# Substitutions in a nanobody against a sesame pentatricopeptide repeat protein

The starting design is a 115-residue nanobody modelled against a largely helical surface of a pentatricopeptide repeat-containing protein from Sesamum. The target sequence may represent just one domain. All structures and binding outcomes here are computational predictions, not experimental measurements.

Target: MSSPKNLNTAAARILHLLATRCETPSHLHQILAQLLIQNLRSDTTVAHRFITACHSLNLLSSAAFPLYINNLTTPHTFVCNTLLKAFSHSSAPQKSPIIYSYMHRNAISVNNYSFPFVLKALADLKLVKEGTNVPLELVA

Starting nanobody: QVQLVESGGGLVQAGGSLRLSCAASGFTSSILAMAWYRQAPGKEREWVAAIIVRTGYTKYADSVKGRFTISRDNAKNTVYLQMNSLKPEDTAVYYCYVLSRNSYWGQGTQVTVSA

Predicted starting complex, target first:
């Protein structure tokens, strides 16, 4: 168990790396490894900066989404809203409705910040490819 | 099993009105949002309107604001699209969308607006 001082130093270093040394997917994956080793996944400031870096590098779907949206741990509402916003302004807006459904399934509080991003994502869905999919899904 | 059944489409003269319905059945999880999309021949499917079930918040595409109204029946899992002042450019297949545990799409209903 690191002391509060060591934890603050590790978070500060990761935030610095995200701000100044995260220019490629390889850099982001190295920072992700450090984030996991230091157990900073739940830190909301680190999460916000990490998601922002993923957005800039087009890694929201491949790195940010699986890190936070899973069945092992549940993120804070702030982290979910950060993801809702980021995906709604990305090339993969379909992830925002999925995250919104995930929040309800896992009893993560939604607030007035959540709704506008879901609506924006629905407005921006690219549906040509989904128009070839089966329109109904069976519920197991 | 989940089913979405659209109805209310048809042929109407410009300036006329139609009301589309989408009856949602077989859902075991809460319905969180409902929406309408449309696709004209040779075009990509485009969003028309959406409603957040929890709050009743709605949003409309600019091309339909003031003419179309999305609503739902509180007692039923049915969403409506009231379409007024119809124009030939509103001609399309209209698709119902429901967000629950997953995203669900209806089979579509044709709306044709003649000049």
């Amino acid at each position: 168990m690191s002391s509060p001082k060591n934890l603050n130093t590790a978070a500060a270093r990761i935030l610095h790396l995200l701000a100044t040394r995260c220019e490629t997917p390889s850099h982001l994956h190295q920072i992700l490894a450090q984030l996991l080793i230091q157990n900073l996944r739940s830190d909301t400031t680190v999460a916000h900066r990490f998601i922002t870096a993923c957005h800039s590098l087009n890694l929201l779907s491949s790195a940010a989404f699986p890190l936070y949206i899973n069945n092992l741990t549940t993120p804070h509402t702030f982290v979910c809203n950060t993801l809702l916003k980021a995906f709604s302004h990305s090339s993969a807006p379909q992830k925002s409705p999925i995250i919104y459904s995930y929040m309800h399934r896992n009893a993560i509080s939604v607030n007035n910040y959540s709704f506008p991003f879901v609506l924006k994502a629905l407005a921006d869905l690219k549906l040509v490819k989904e128009g070839t999919n089966v329109p109904l899904e069976l519920v197991a | 099993q989940v089913q979405l059944v659209e109805s209310g489409g048809g042929l109407v003269q410009a300036g006329g009105s139609l009301r589309l319905s989408c009856a949602a059945s077989g859902f075991t999880s809460s319905i969180l949002a409902m929406a309408w999309y449309r696709q004209a021949p040779g075009k990509e499917r485009e969003w028309v309107a959406a409603i957040i079930v929890r709050t009743g918040y709605t949003k409309y595409a600019d091309s339909v604001k003031g003419r179309f109204t999305i609503s739902r029946d509180n007692a039923k899992n049915t969403v409506y699209l009231q379409m007024n002042s119809l124009k030939p450019e509103d001609t399309a297949v209209y698709y119902c969308y429901v967000l629950s545990r997953n995203s669900y799409w209806g089979q579509g209903t044709q709306v044709t607006v003649s000049a």

Numbering runs sequentially along each chain, without an antibody scheme.

From CDR1, L32 rests against target Y100, S101 and H104. CDR2 covers a hydrophobic patch, with I52 on target F115, V118 and L119, and T55, Y57 and K59 around it. In CDR3, Y97 meets target L122, L99 meets target P97, the S100 backbone hydrogen-bonds to target S101, and R101 lies against target R105. Framework residues Y37, R45, W47 and W105 cover the target's L122 to L127 stretch.

Substitutions are always in the nanobody, and each mutant is compared with its parent, the best design up to that point.

## A50I+Y104R

Given A50I+Y104R, the model expects much weaker binding. A50 in CDR2 only grazes target L119 and L122, and Y104 in CDR3 has no steady contact. The mutant cannot be placed with confidence. A branched isoleucine may crowd the target leucines, but the new arginine could also be responsible.

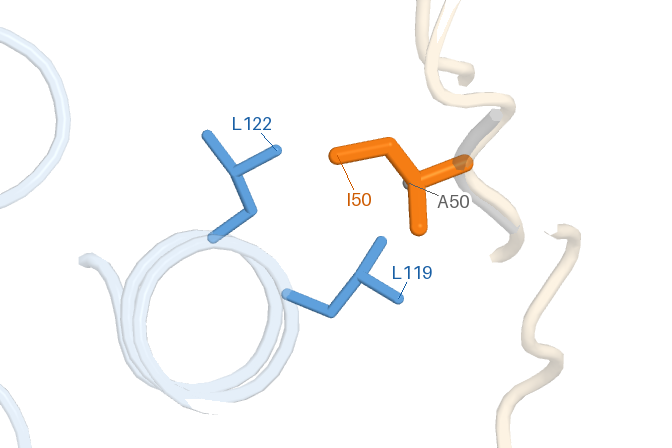
A50I laid onto the parent's pose near target L119 and L122, with the old side chain gray, the new one orange and target residues blue. These views use one predicted model apiece and draw its polar contacts as dashes; the description keeps to bonds found in a majority of the models.

## A50L+L99F+R101N

The predicted effect of A50L+L99F+R101N is strongly unfavorable. Position 50 grows again, an aromatic ring replaces the leucine on target P97, and the charge beside target R105 disappears. No reliable pose emerges, so any benefit from removing that repulsion is hidden, and the loss cannot be assigned to one substitution.

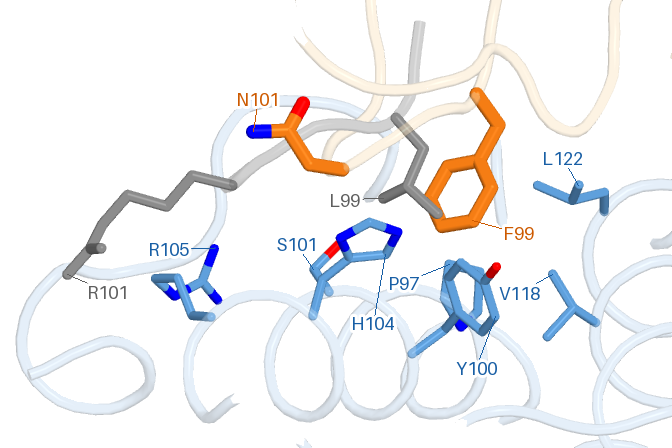
L99F and R101N, with target residues including P97, S101 and R105.

## I52V

Relative to the parent, I52V makes the modelled interaction far weaker. I52 sits among target F115, V118 and L119, and with valine there is no longer a convincing pose. Valine is also hydrophobic and beta-branched, just one carbon smaller, which suggests that this patch needs the full reach of isoleucine.

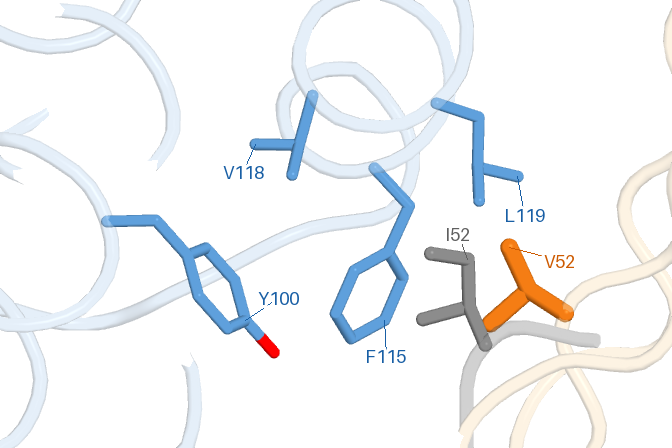
I52V with target Y100, F115, V118 and L119.

## L99V+S100Q

Following L99V+S100Q, predicted binding drops sharply. These CDR3 neighbors supply the packing on target P97 and the backbone hydrogen bond to target S101, and the mutant has no settled position. Valine may fall short of the proline, or glutamine may disturb the loop.

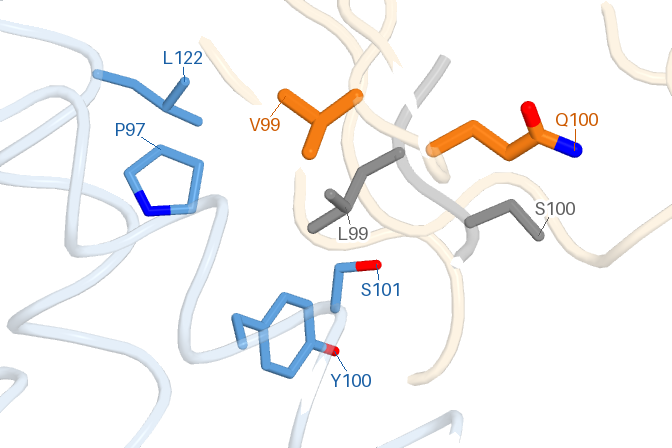
L99V and S100Q with target P97, Y100, S101 and L122.

## N102R

N102R is probably a neutral change, according to the model. N102 in CDR3 has no consistent partner, whereas the longer arginine reaches target L138. That contact brings no evident gain, and the starting design remains the parent.

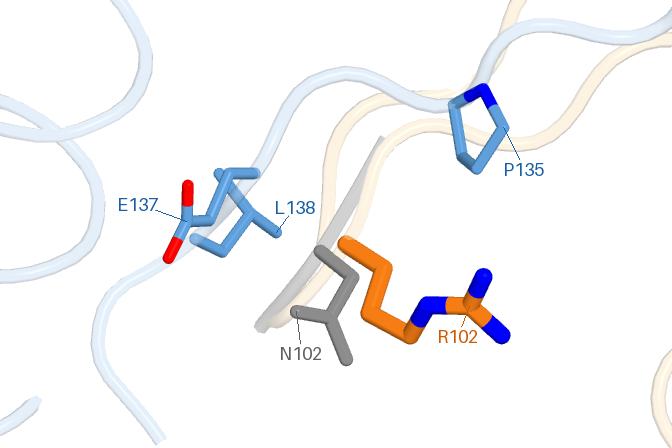
N102R with target P135, E137 and L138.

## T55H+R101F

T55H+R101F renders the nanobody a better predicted binder. H55 packs on target F115 as threonine did, now offering a ring to the aromatic side chain. F101 keeps the contact with target R105 without the like charge, and its backbone hydrogen-bonds to target S101. Elsewhere, nanobody Y57 gains a hydrogen bond to target N112, and nanobody R45 reaches target K126. Both substitutions make chemical sense, though this mutant cannot separate them, and both are carried forward.

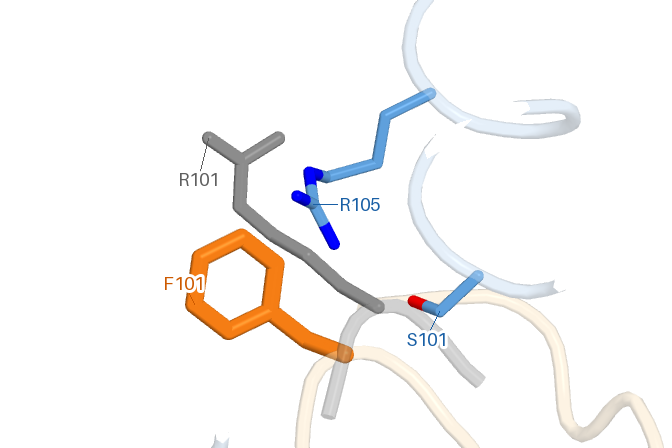
R101F with target S101 and R105.

## L99F+S103N+Y104K

With L99F+S103N+Y104K, binding is expected to be greatly diminished. In the parent's CDR3, S103 brushes target V134 and L136, and Y104 brushes target N133, while L99 packs on target P97. The mutant's pose is unresolved. Losing the leucine is a plausible cause, although the other changes could alter the loop.

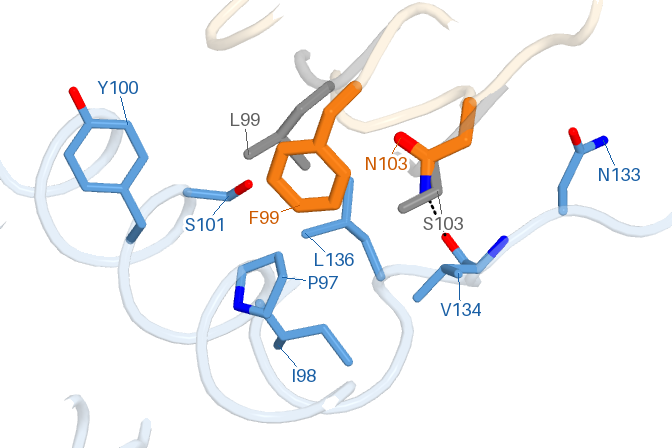
L99F and S103N, with target residues including P97, N133, V134 and L136.

## I51K

The computed effect of I51K is favorable, and it joins the parent. Either side chain at this CDR2 position makes only glancing contact with target L119. Next door, nanobody A50 now packs on target L122, while nanobody R45 loses target K126. A small shift in seating may be involved, but the lysine's own contacts do not explain the gain.

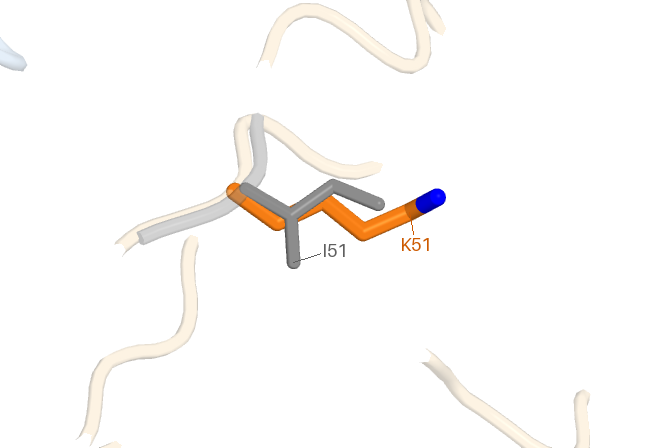
I51K, with no target residue close enough to be drawn.

## Y97V+L99N+S103Y

Against this parent, Y97V+L99N+S103Y makes the predicted interaction much weaker. Valine removes the ring lying on target L122 and L125, asparagine puts a polar group where leucine met target P97, and tyrosine adds bulk near target N133. The model finds no dependable arrangement. Lost hydrophobic packing is a reasonable explanation, without singling out a position.

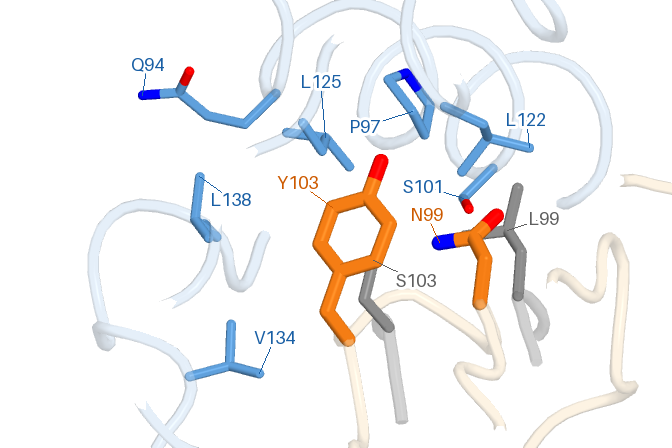
S103Y and L99N, with target residues including P97, S101, V134 and L138.

## K51I+H55T+N102G

After K51I+H55T+N102G, modelled binding is greatly reduced. I51 still grazes target L119, T55 still meets target F115, and G102 lightly touches target V134 and L136. The losses appear elsewhere: nanobody Y37 leaves target L125, A50 leaves target L122, and the S100 backbone loses its bond to target S101. A new backbone hydrogen bond from nanobody W105 to target N133 evidently does not compensate. The two reversions and the flexible glycine may each contribute.

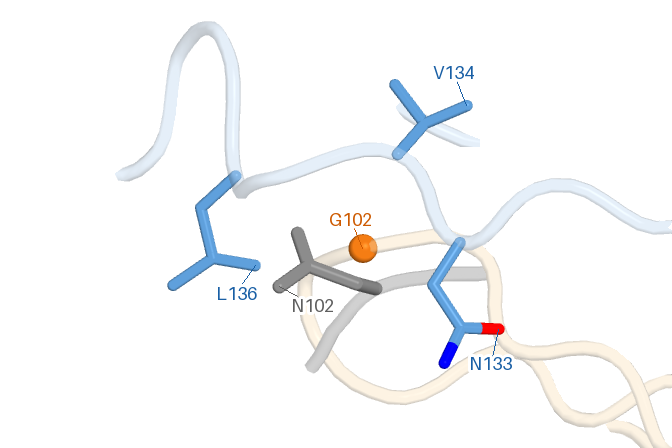
N102G with target N133, V134 and L136.

## H55T+F101R

The model marks H55T+F101R as probably a worse binder. T55 keeps the contact with target F115. R101 retains the backbone hydrogen bond to target S101, but gives up phenylalanine's packing on target R105 and L136 and brings positive charge back beside that arginine. The decline agrees with the earlier gain from the opposite pair.

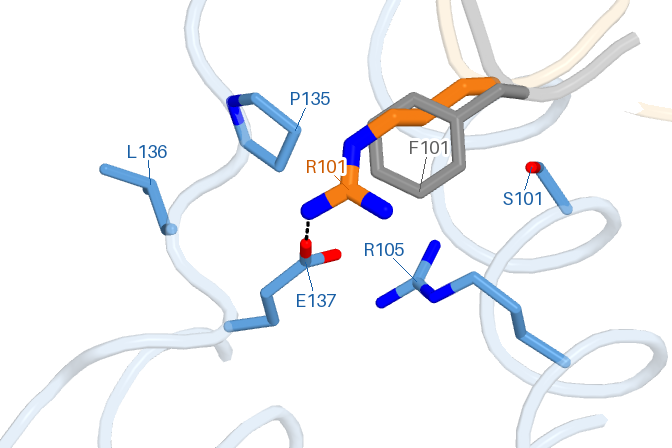
F101R, with target residues including S101, R105 and L136.

## L99S

L99S leaves the nanobody far less able to bind in the prediction, with no trustworthy pose. Here position 99 changes alone. A small polar serine presumably cannot replace leucine's nonpolar contact with the ring of target P97.

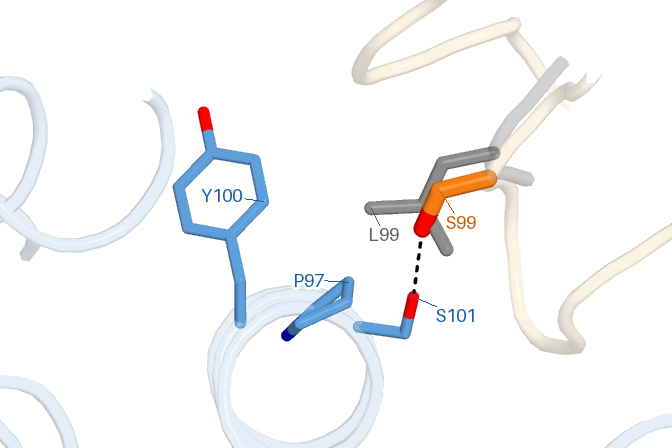
L99S with target P97, Y100 and S101.

## H55T

Given H55T alone, the model expects greatly diminished binding and cannot place the nanobody securely. This isolates the histidine as important in this parent, perhaps because its ring suits target F115 better than threonine does. Curiously, reverting position 101 as well costs less, which the contacts do not explain. The two positions seem to depend on each other, so F101 cannot be called beneficial on its own.

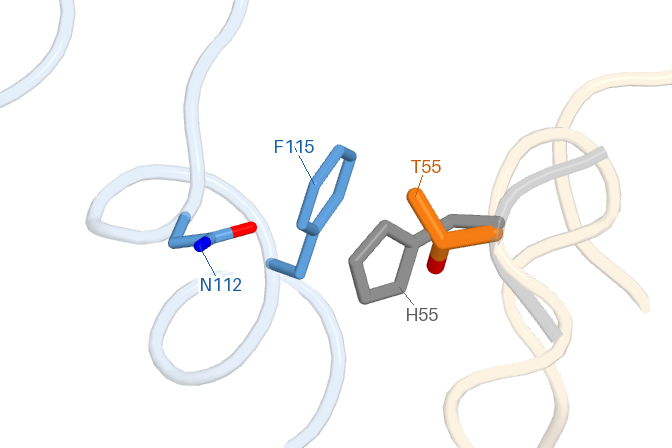
H55T with target N112 and F115.

## L99Y

L99Y has a strongly unfavorable predicted effect. The leucine on target P97 gives way to a larger aromatic side chain, and the pose becomes uncertain. Since serine also fares badly, the site appears to select for leucine's size and shape. That fits the mutants carrying phenylalanine, valine or asparagine here, although each has other substitutions.

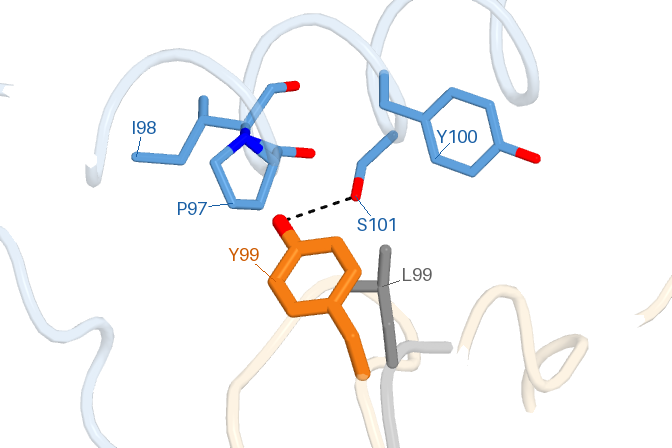
L99Y with target P97, I98, Y100 and S101.

## S30P+V53A+N102R

Relative to the parent, S30P+V53A+N102R strengthens the predicted interaction, and all three are kept. Position 30 in CDR1 and position 53 in CDR2 have no steady target contact before or after, and position 102 trades a light touch on target V134 for one on target A140. Nanobody Y57 gains packing on target N112, K59 on target K120, and F101 on target H104, though F101 loses its backbone bond to target S101. Proline and alanine might adjust the loops indirectly. N102R is about neutral alone in the starting design, but no substitution is isolated in this parent.

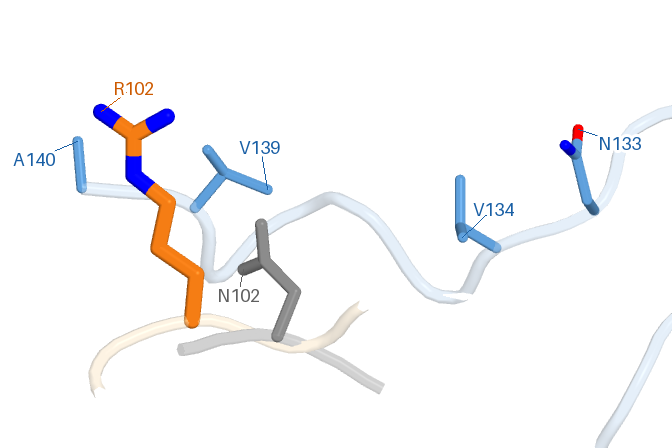
N102R with target N133, V134, V139 and A140.

## The resulting design and its interface

The best design overall carries S30P+I51K+V53A+T55H+R101F+N102R. It is predicted to bind far better than the starting nanobody, with a confidently modelled interface.

Final nanobody: QVQLVESGGGLVQAGGSLRLSCAASGFTSPILAMAWYRQAPGKEREWVAAKIARHGYTKYADSVKGRFTISRDNAKNTVYLQMNSLKPEDTAVYYCYVLSFRSYWGQGTQVTVSA

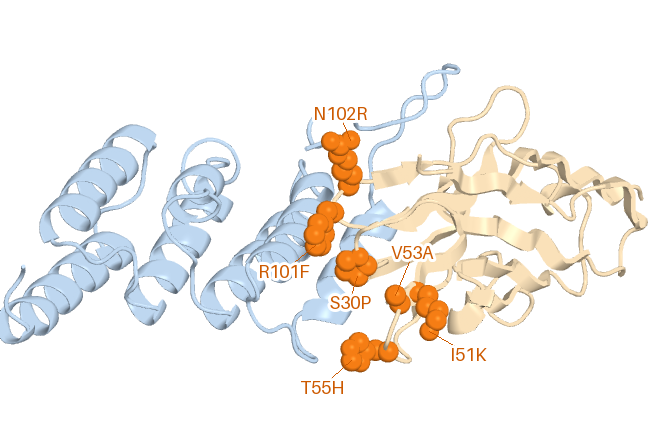
The whole final complex, with the target pale blue, the nanobody pale orange and side chains that differ from the start as orange spheres.

The predictions favor closely fitted side chains on the target's helices. The clearest preferences are isoleucine at nanobody position 52 against target F115, V118 and L119, leucine at 99 against target P97, and histidine at 55 beside target F115. Lysine is preferred to isoleucine at 51, apparently indirectly. Alongside H55, the best design uses phenylalanine at 101 against target H104 and R105, avoiding a like charge.

Nanobody L32, Y57, K59, the S100 backbone and the framework contacts complete the surface, with Y37, A50 and Y97 gathered around target L122. These persist in the best design but are not tested individually.

The changes the predictions most clearly discourage are shortening I52, returning H55 to threonine, and making L99 small and polar or bulky and aromatic. Enlarging A50 or shrinking Y97 is also suspect, though that evidence comes only from combined substitutions.